# Nanobody design against the exodeoxyribonuclease 7 small subunit

A single arginine sits on a helix of the exodeoxyribonuclease 7 small subunit from Sphingobacterium, in a sequence otherwise rich in acidic residues. This protein was the target for a 118-residue nanobody. Every structure and outcome here was computed, and none rests on a binding measurement.

Target sequence: MENKYTYKDAFEELQEIVSAIETGDIPVDELTVKITRASSLLEICKAKLTDSEAEVEKLLQKLEKENPSDPAADTEA

Starting nanobody: QVQLQESGGGLVQAGGSLRLSCAASGTISGILVMGWYRQAPGKEREFVATIDNLGLAKYADSVKGRFTISRDNAKNTVYLQMNSLKPEDTAVYYCAVELRRSGLKMYWGQGTQVTVSS

The two are predicted to dock like this:
Amino acid sequence: MENKYTYKDAFEELQEIVSAIETGDIPVDELTVKITRASSLLEICKAKLTDSEAEVEKLLQKLEKENPSDPAADTEA
Amino acid sequence: QVQLQESGGGLVQAGGSLRLSCAASGTISGILVMGWYRQAPGKEREFVATIDNLGLAKYADSVKGRFTISRDNAKNTVYLQMNSLKPEDTAVYYCAVELRRSGLKMYWGQGTQVTVSS
């Protein structure tokens, strides 16, 4: 039986990574790998949402802000 | 369950090359990310390189241009070609994988020693 990695799979994994970052559930020594994986998944999501490009760009900006700053602070000011 | 077997480590002179291999076996639903970390004695484990199931490779700044990661999906094997080796590359190199639907869990190998002599 073939198990292909679909757009839905990528989006679900991205949501899991973002959630784990927000809750601090990722070991510090694995954080770089998870951030790199999230970047790859974002590229997949961006490619599949051509008609919603503006909304994808907003999501990417939000995720980048949460990634560099969220362990130390909330994203809301 | 997945088992990871590293090979290809050893002693090499500075400026030399080594090729590390890591084969994944066991019950594997799909390998999303494969990669390498290293740990020198008395230091924290550090990221070296990863390659995901889309073929995207990422490298630590300290190894860019010298190391090349690749994977053979038919063999569930990841490789690390290490060129222009320096004494600072001396460490135990660990293979790591993320499996599909594993709850973001990383699985780790036992490690293989790389020693670069000056």
């Amino acid at each position: 039986m073939e198990n292909k990695y679909t757009y839905k799979d990528a989006f679900e994994e991205l949501q899991e990574i973002v959630s784990a970052i927000e809750t601090g559930d990722i070991p510090v020594d694995e954080l770089t790998v998870k951030i790199t994986r999230a970047s790859s998944l974002l590229e997949i999501c961006k490619a599949k949402l051509t008609d919603s490009e503006a909304e994808v760009e907003k999501l990417l900006q939000k995720l980048e802000k949460e990634n560099p700053s969220d362990p130390a602070a909330d994203t809301e000011a | 369950q997945v088992q990871l077997q590293e090979s290809g480590g050893g002693l090499v002179q500075a400026g030399g090359s080594l090729r590390l291999s890591c084969a994944a076996s066991g019950t594997i639903s799909g390998i999303l990310v494969m990669g390498w970390y290293r740990q020198a004695p008395g230091k924290e484990r550090e990221f070296v390189a990863t390659i995901d199931n889309l073929g995207l490779a990422k490298y630590a700044d300290s190894v860019k241009g010298r190391f090349t990661i690749s994977r053979d999906n038919a063999k569930n094997t990841v490789y690390l070609q290490m060129n222009s080796l320096k004494p600072e590359d001396t460490a135990v190199y660990y293979c790591a994988v993320e499996l599909r639907r594993s709850g973001l869990k990383m699985y780790w190998g036992q490690g293989t020693q790389v020693t670069v002599s000056s």

Residues are numbered sequentially along each chain, without an antibody numbering scheme. All swaps were in the nanobody, and each round was built on and compared with the current lead, initially the starting design. That design had no reliable modelled position on the target.

## The three CDR loops

Round 1, Leu32Phe + Val33Thr in CDR1, was predicted to weaken binding. It added an aromatic ring and made a small hydrophobic side chain polar, but neither design docked convincingly, so no contact explained the difference.

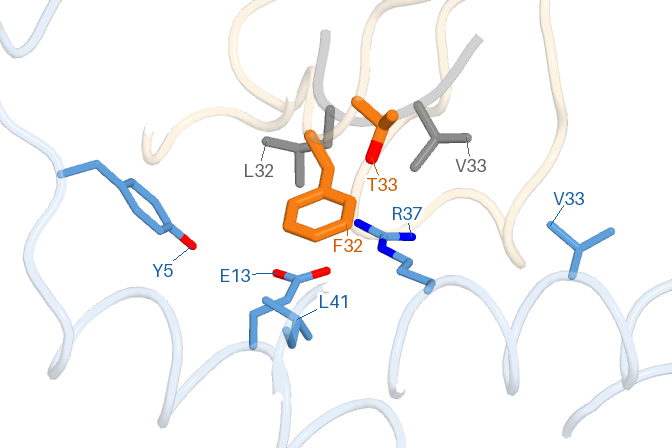
Leu32Phe + Val33Thr near target Tyr5, Glu13, Val33 and Arg37, with old side chains gray, new ones orange and target residues blue. These views use one predicted model apiece and draw its polar contacts as dashes; the text counts only contacts that most of the models share.

In round 2, Thr50Ser + Leu56Ile in CDR2 also weakened predicted binding. These conservative swaps removed a methyl group and moved a branch point, and the nanobody's placement stayed uncertain.

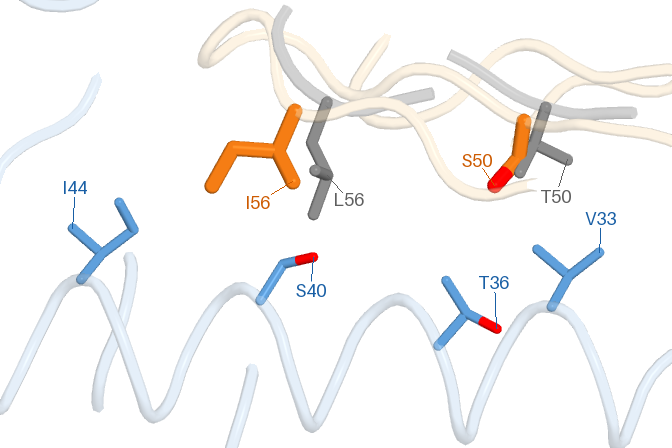
Thr50Ser + Leu56Ile with target Val33, Thr36, Ser40 and Ile44.

Round 3 paired Lys58Arg in CDR2 with Glu98Pro in CDR3, and binding was predicted to weaken. Position 58 stayed positive while position 98 traded its charge for a rigid ring. No dependable pose emerged.

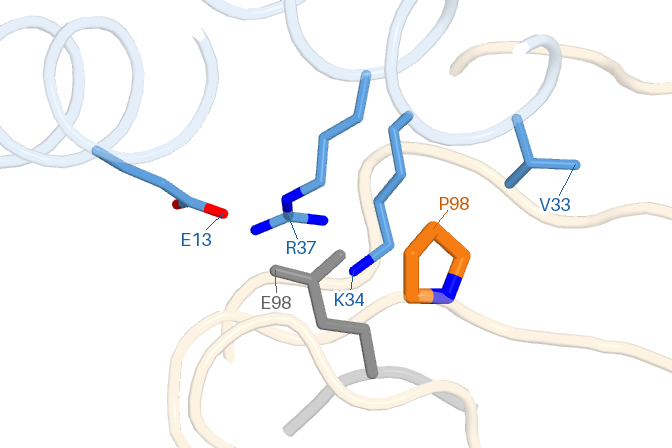
Glu98Pro with target Glu13, Val33, Lys34 and Arg37.

Leu32Tyr + Asp52Ile + Leu104Phe + Met106Thr, in round 4, was predicted to weaken binding. The swaps spanned all three loops, adding rings and removing an acid, without settling the nanobody on a site.

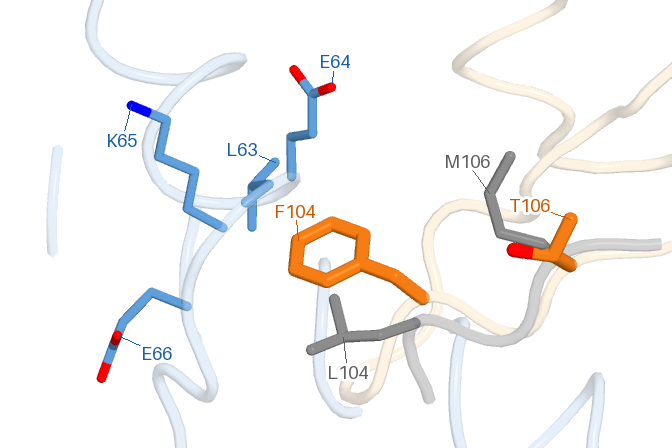
Leu104Phe + Met106Thr near target Leu63, Glu64, Lys65 and Glu66, with the old binder overlaid on the new pose.

For round 5, Leu32Thr + Glu98Tyr + Leu104Asp + Met106Trp, the prediction was again weaker binding. CDR3 gained bulky rings and had its negative charge relocated, but there were no trustworthy contacts to interpret.

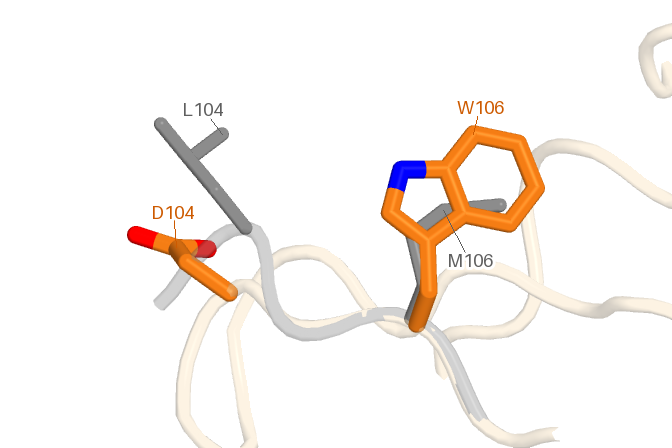
Leu104Asp + Met106Trp, with the old binder overlaid on the new pose and no target residue close enough to draw.

Round 6 brought Ser29Ala + Leu32Ile + Leu56Asp + Glu98Gly, which was predicted to weaken binding. An acid entered CDR2 and another left CDR3 for a flexible glycine. The docking remained unresolved.

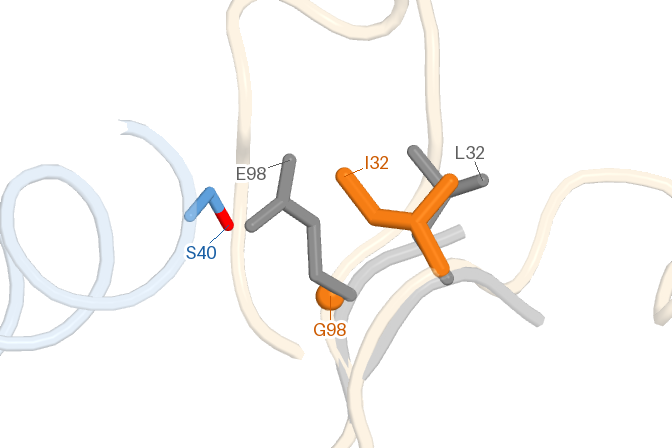
Leu32Ile + Glu98Gly near target Ser40, with the old binder overlaid on the new pose.

## CDR2 and its neighbouring loops

Asp52Tyr + Leu54Arg + Leu56Met + Leu104Tyr weakened predicted binding in round 7. A more positive CDR2 might seem suited to an acidic target, yet this combination found no reliable position, and the starting design remained the current lead.

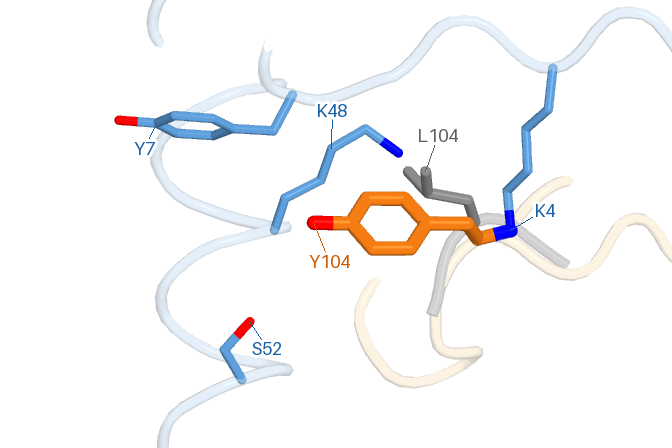
Leu104Tyr near target Lys4, Tyr7, Lys48 and Ser52, with the old binder overlaid on the new pose.

Round 8, Leu54Phe + Lys58Leu, was predicted to strengthen binding and became the current lead. A credible pose appeared, in which these CDR2 residues lay against the target: Phe54 on Tyr5 and Ile44, and Leu58 on Val33 and Thr36. A broad ring and an uncharged side chain plausibly suited these largely nonpolar surfaces, though their separate contributions were unknown.

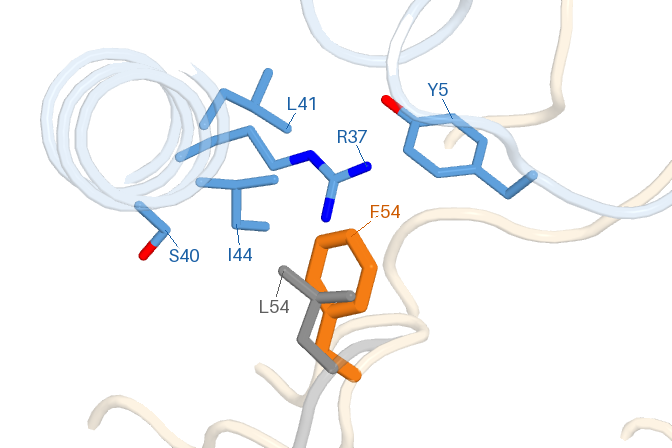
Leu54Phe with target Tyr5, Arg37, Ser40, Leu41 and Ile44.

In round 9, Val33Phe + Phe54Ile + Gly103Lys + Leu104Ile was predicted to weaken binding, and the pose became uncertain. In the current lead, the nanobody's Val33 had rested on target Arg37, Gly103 had grazed Glu16, and Leu104 had covered Glu16 and Ile17. Crowding at position 33 or loss of the ring against target Tyr5 and Ile44 could have been responsible.

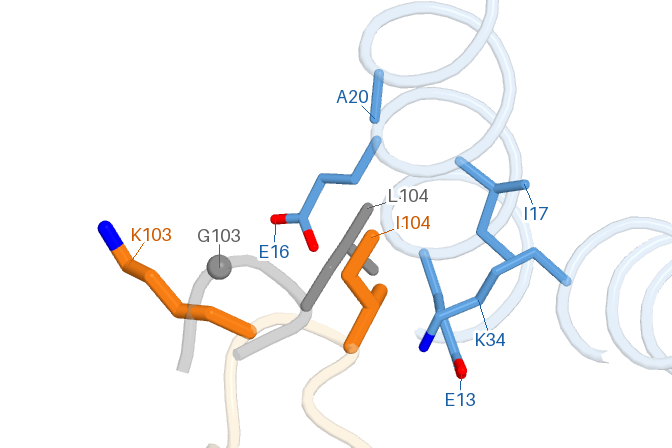
Gly103Lys + Leu104Ile with target Glu13, Glu16, Ile17, Ala20 and Lys34.

Weaker binding was also predicted for Asp52Gly + Arg100Lys in round 10, which had no dependable pose. Asp52 had formed a salt bridge with target Arg37, while Arg100 had paired with target Asp9 and hydrogen-bonded to the Lys4 backbone. Glycine cannot make a salt bridge, and lysine offers fewer hydrogen-bonding directions than arginine, so either swap may have mattered.

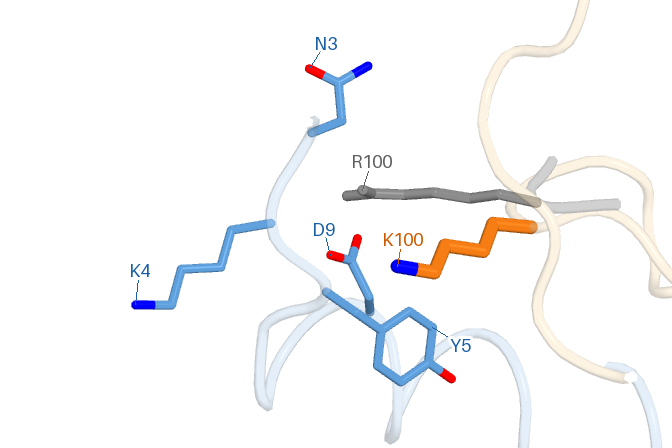
Arg100Lys with target Asn3, Lys4, Tyr5 and Asp9, the variant overlaid on the earlier pose.

Round 11, Asn53Tyr + Glu98Tyr, was predicted to weaken binding greatly. Asn53 had hydrogen-bonded to target Arg37, and Glu98 had bridged to target Lys34 while lying uncomfortably near the like charge of Glu13. The tyrosines left no convincing pose, perhaps because they were too large for these polar positions.

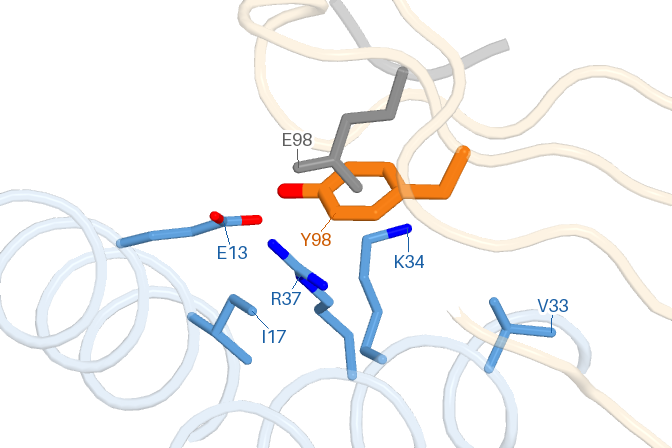
Glu98Tyr with target Glu13, Ile17, Val33, Lys34 and Arg37.

## CDR1 and CDR3

With Leu32Gln + Val33Asp in round 12, predicted binding weakened sharply and the placement became unreliable. These CDR1 positions had packed against target Tyr5 and Arg37, respectively. An aspartate near an arginine looks attractive, but Asp52 already paired with that charge, and position 33 may have needed to stay nonpolar.

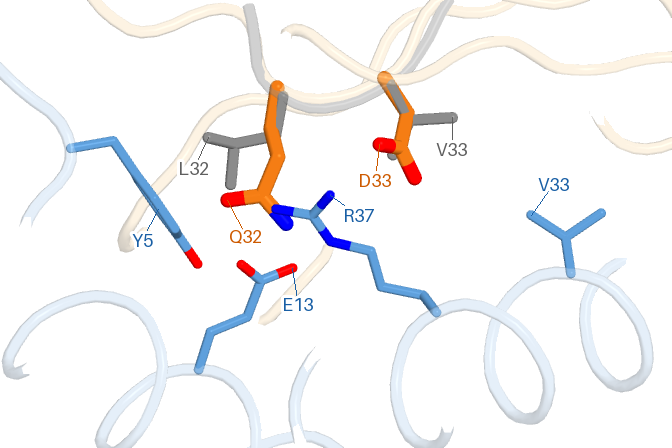
Leu32Gln + Val33Asp with target Tyr5, Glu13, Val33 and Arg37, the variant overlaid on the earlier pose.

Round 13, Leu32Thr + Met106Asn, was predicted to strengthen binding, and both swaps were carried forward. Thr32 kept the leucine's contact with target Tyr5. Where Met106 had only leaned on target Glu30, Asn106 hydrogen-bonded to it, an amide being a natural partner for a carboxylate. The framework joined in too, with Tyr37 meeting target Asp29 and Arg45 forming a salt bridge to Glu30. The gain may have come from this better-matched acidic edge.

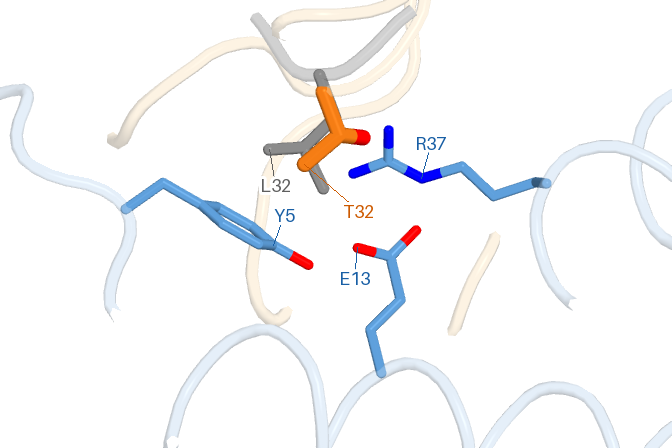
Leu32Thr with target Tyr5, Glu13 and Arg37.

Val33Ile + Glu98Thr + Ser102His + Leu104Gly, in round 14, strengthened predicted binding and became the current lead. Ile33 kept the contact with target Arg37 and also reached target Val33. Thr98 replaced the salt bridge to target Lys34 with a hydrogen bond, removing the like-charge encounter with Glu13. Gly104 gave up packing on target Glu16 and Ile17 but bonded to Lys34 through its backbone. His102 just brushed target Glu16, where the serine had made no steady contact.

Elsewhere, the nanobody's Thr32 gained contact with target Glu13 and Arg37, and Phe54 with Arg37, while Arg100 lost its bond to the Lys4 backbone. Less repulsion and a closer fit were plausible reasons, but no single swap could be credited.

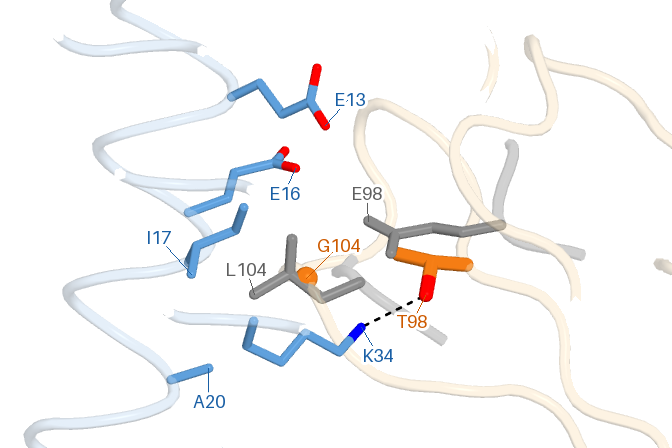
Glu98Thr + Leu104Gly with target Glu13, Glu16, Ile17, Ala20 and Lys34.

Round 15, Ile33Phe + Phe54Asp + Arg101Gly + Gly103Lys, was predicted to weaken binding severely, leaving no reliable pose. Phe54 had spread across target Met1, Glu2, Tyr5, Arg37 and Ile44, a patch that a small acid would cover poorly. Arg101 had bridged to target Glu12 and made a backbone hydrogen bond with Glu16. As in round 9, bulk was also added at position 33, against target Val33 and Arg37, and at position 103, which had skimmed Glu16 and Ala20.

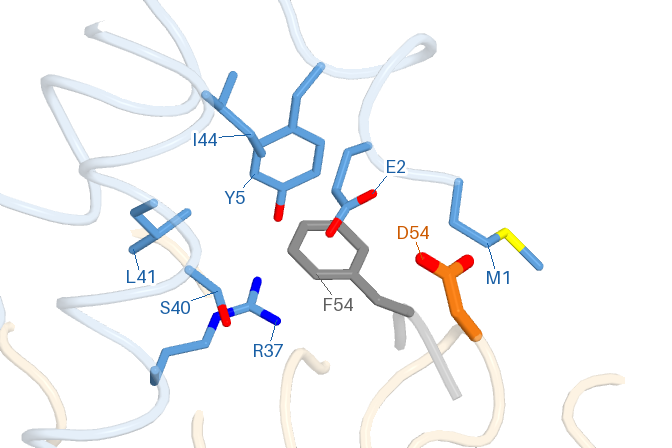
Phe54Asp with target Met1, Glu2, Tyr5, Arg37 and Ile44, the variant overlaid on the earlier pose.

## The polar contacts of CDR2 and CDR3

In round 16, Asn53Ala + Lys105Asn was predicted to weaken binding greatly. Asn53 had hydrogen-bonded to target Tyr5 and Arg37, whereas alanine only grazed Met1 and Arg37. Lys105 had packed and formed a salt bridge with target Asp25, whereas asparagine made glancing contacts with Ala20, Asp25, Ile26 and Lys34. The nanobody's Thr32 also came away from target Arg37. Lost polar pairing at either end was a likely cause.

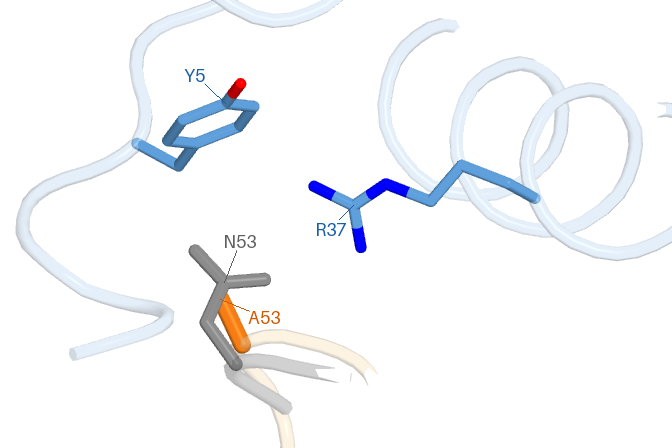
Asn53Ala with target Tyr5 and Arg37.

Arg101Leu + Lys105Gly left predicted binding about the same in round 17 and was not kept. The salt bridges from these positions to target Glu12 and Asp25 disappeared, although Leu101 retained the backbone bond to Glu16. Gly105 barely reached target Lys34, and the nanobody's Thr32 left Glu13. Arg100 apparently compensated by pairing with target Glu12 and bonding to the Asp9 backbone, while His102 added a backbone bond to Glu16. That Lys105 was dispensable here pointed toward Asn53Ala as the costlier swap in round 16, without proving it.

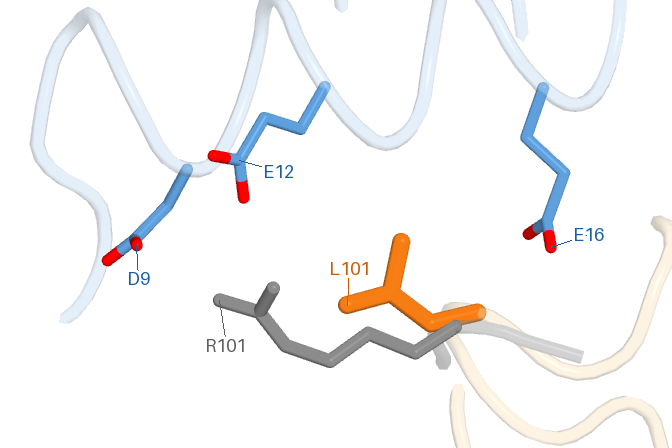
Arg101Leu with target Asp9, Glu12 and Glu16.

For Leu56Pro + Gly104Ser, round 18, binding was predicted to weaken. Leu56 had lightly touched target Thr36 and Ser40, and proline made no steady contact. Ser104 packed and hydrogen-bonded with target Glu16, leaving the backbone bond with Lys34 to Gly103. Phe54 gained target Leu41 and Leu58 gained target Thr32, but Arg101 lost Glu12 and Glu16, and the nanobody's own Thr32 lost Glu13. The serine may have displaced CDR3, or the proline may have strained CDR2.

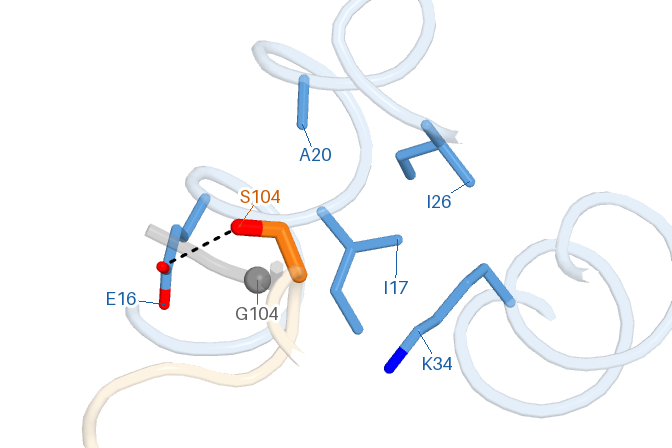
Gly104Ser with target Glu16, Ile17, Ala20, Ile26 and Lys34.

Round 19, Thr32Leu + Arg101Met + Gly103Ile + Gly104Leu, was predicted to weaken binding by a wide margin. Leu32 lay on target Tyr5 instead of Glu13 and Arg37, and Met101 held neither of the arginine's partners, Glu12 and Glu16. Ile103 packed on target Glu13 and Glu16 and took over the backbone bond to Lys34, while Leu104 covered Ile17 and Ala20. Meanwhile Ile33 lost target Val33, Tyr37 lost target Asp29 and Phe54 lost target Arg37. The added bulk may have gained local packing by shifting the rest of the nanobody.

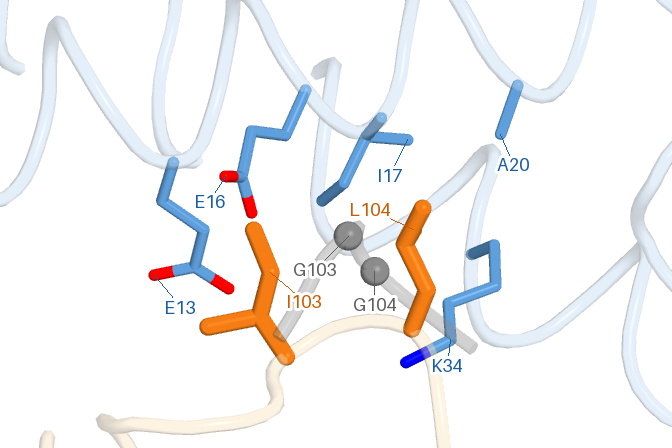
Gly103Ile + Gly104Leu with target Glu13, Glu16, Ile17, Ala20 and Lys34.

## What the target wants from a binder

The best design came from round 14 and carried Leu32Thr + Val33Ile + Leu54Phe + Lys58Leu + Glu98Thr + Ser102His + Leu104Gly + Met106Asn. It was predicted to bind far more strongly than the start, with moderate confidence in the modelled interface.

Final nanobody: QVQLQESGGGLVQAGGSLRLSCAASGTISGITIMGWYRQAPGKEREFVATIDNFGLALYADSVKGRFTISRDNAKNTVYLQMNSLKPEDTAVYYCAVTLRRHGGKNYWGQGTQVTVSS

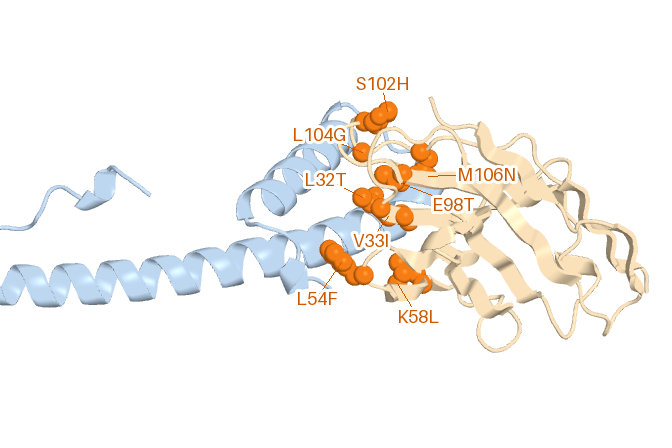
The final complex, with the target pale blue, the binder pale orange and side chains that differ from the start as orange spheres.

The predictions favored surrounding target Arg37 with an acid at binder position 52, a small amide at 53 that also reached Tyr5, and packing from Thr32, Ile33 and Phe54. They favored nonpolar cover on either side, with the Phe54 ring over target Tyr5 and Ile44, and Ile33, Phe47, Thr50 and Leu58 around target Val33.

Near target Lys34 and Glu30, the preference was for compact, neutral hydrogen-bonding partners: Thr98, Asn106 and the backbone of Gly104. Framework Tyr37, Arg45 and Trp108 completed the acidic edge at target Asp29 and Glu30. Arg100 engaged target Tyr5, while the salt bridges from Arg101 and Lys105 appeared replaceable, at least when Arg100 took over Glu12.

Since swaps always came in groups, the cautions are inferences. The predictions disfavored combinations that removed the ring at binder position 54, replaced Asp52 or Asn53, put a ring or an acid at 33, or added side chains to the glycines at 103 and 104.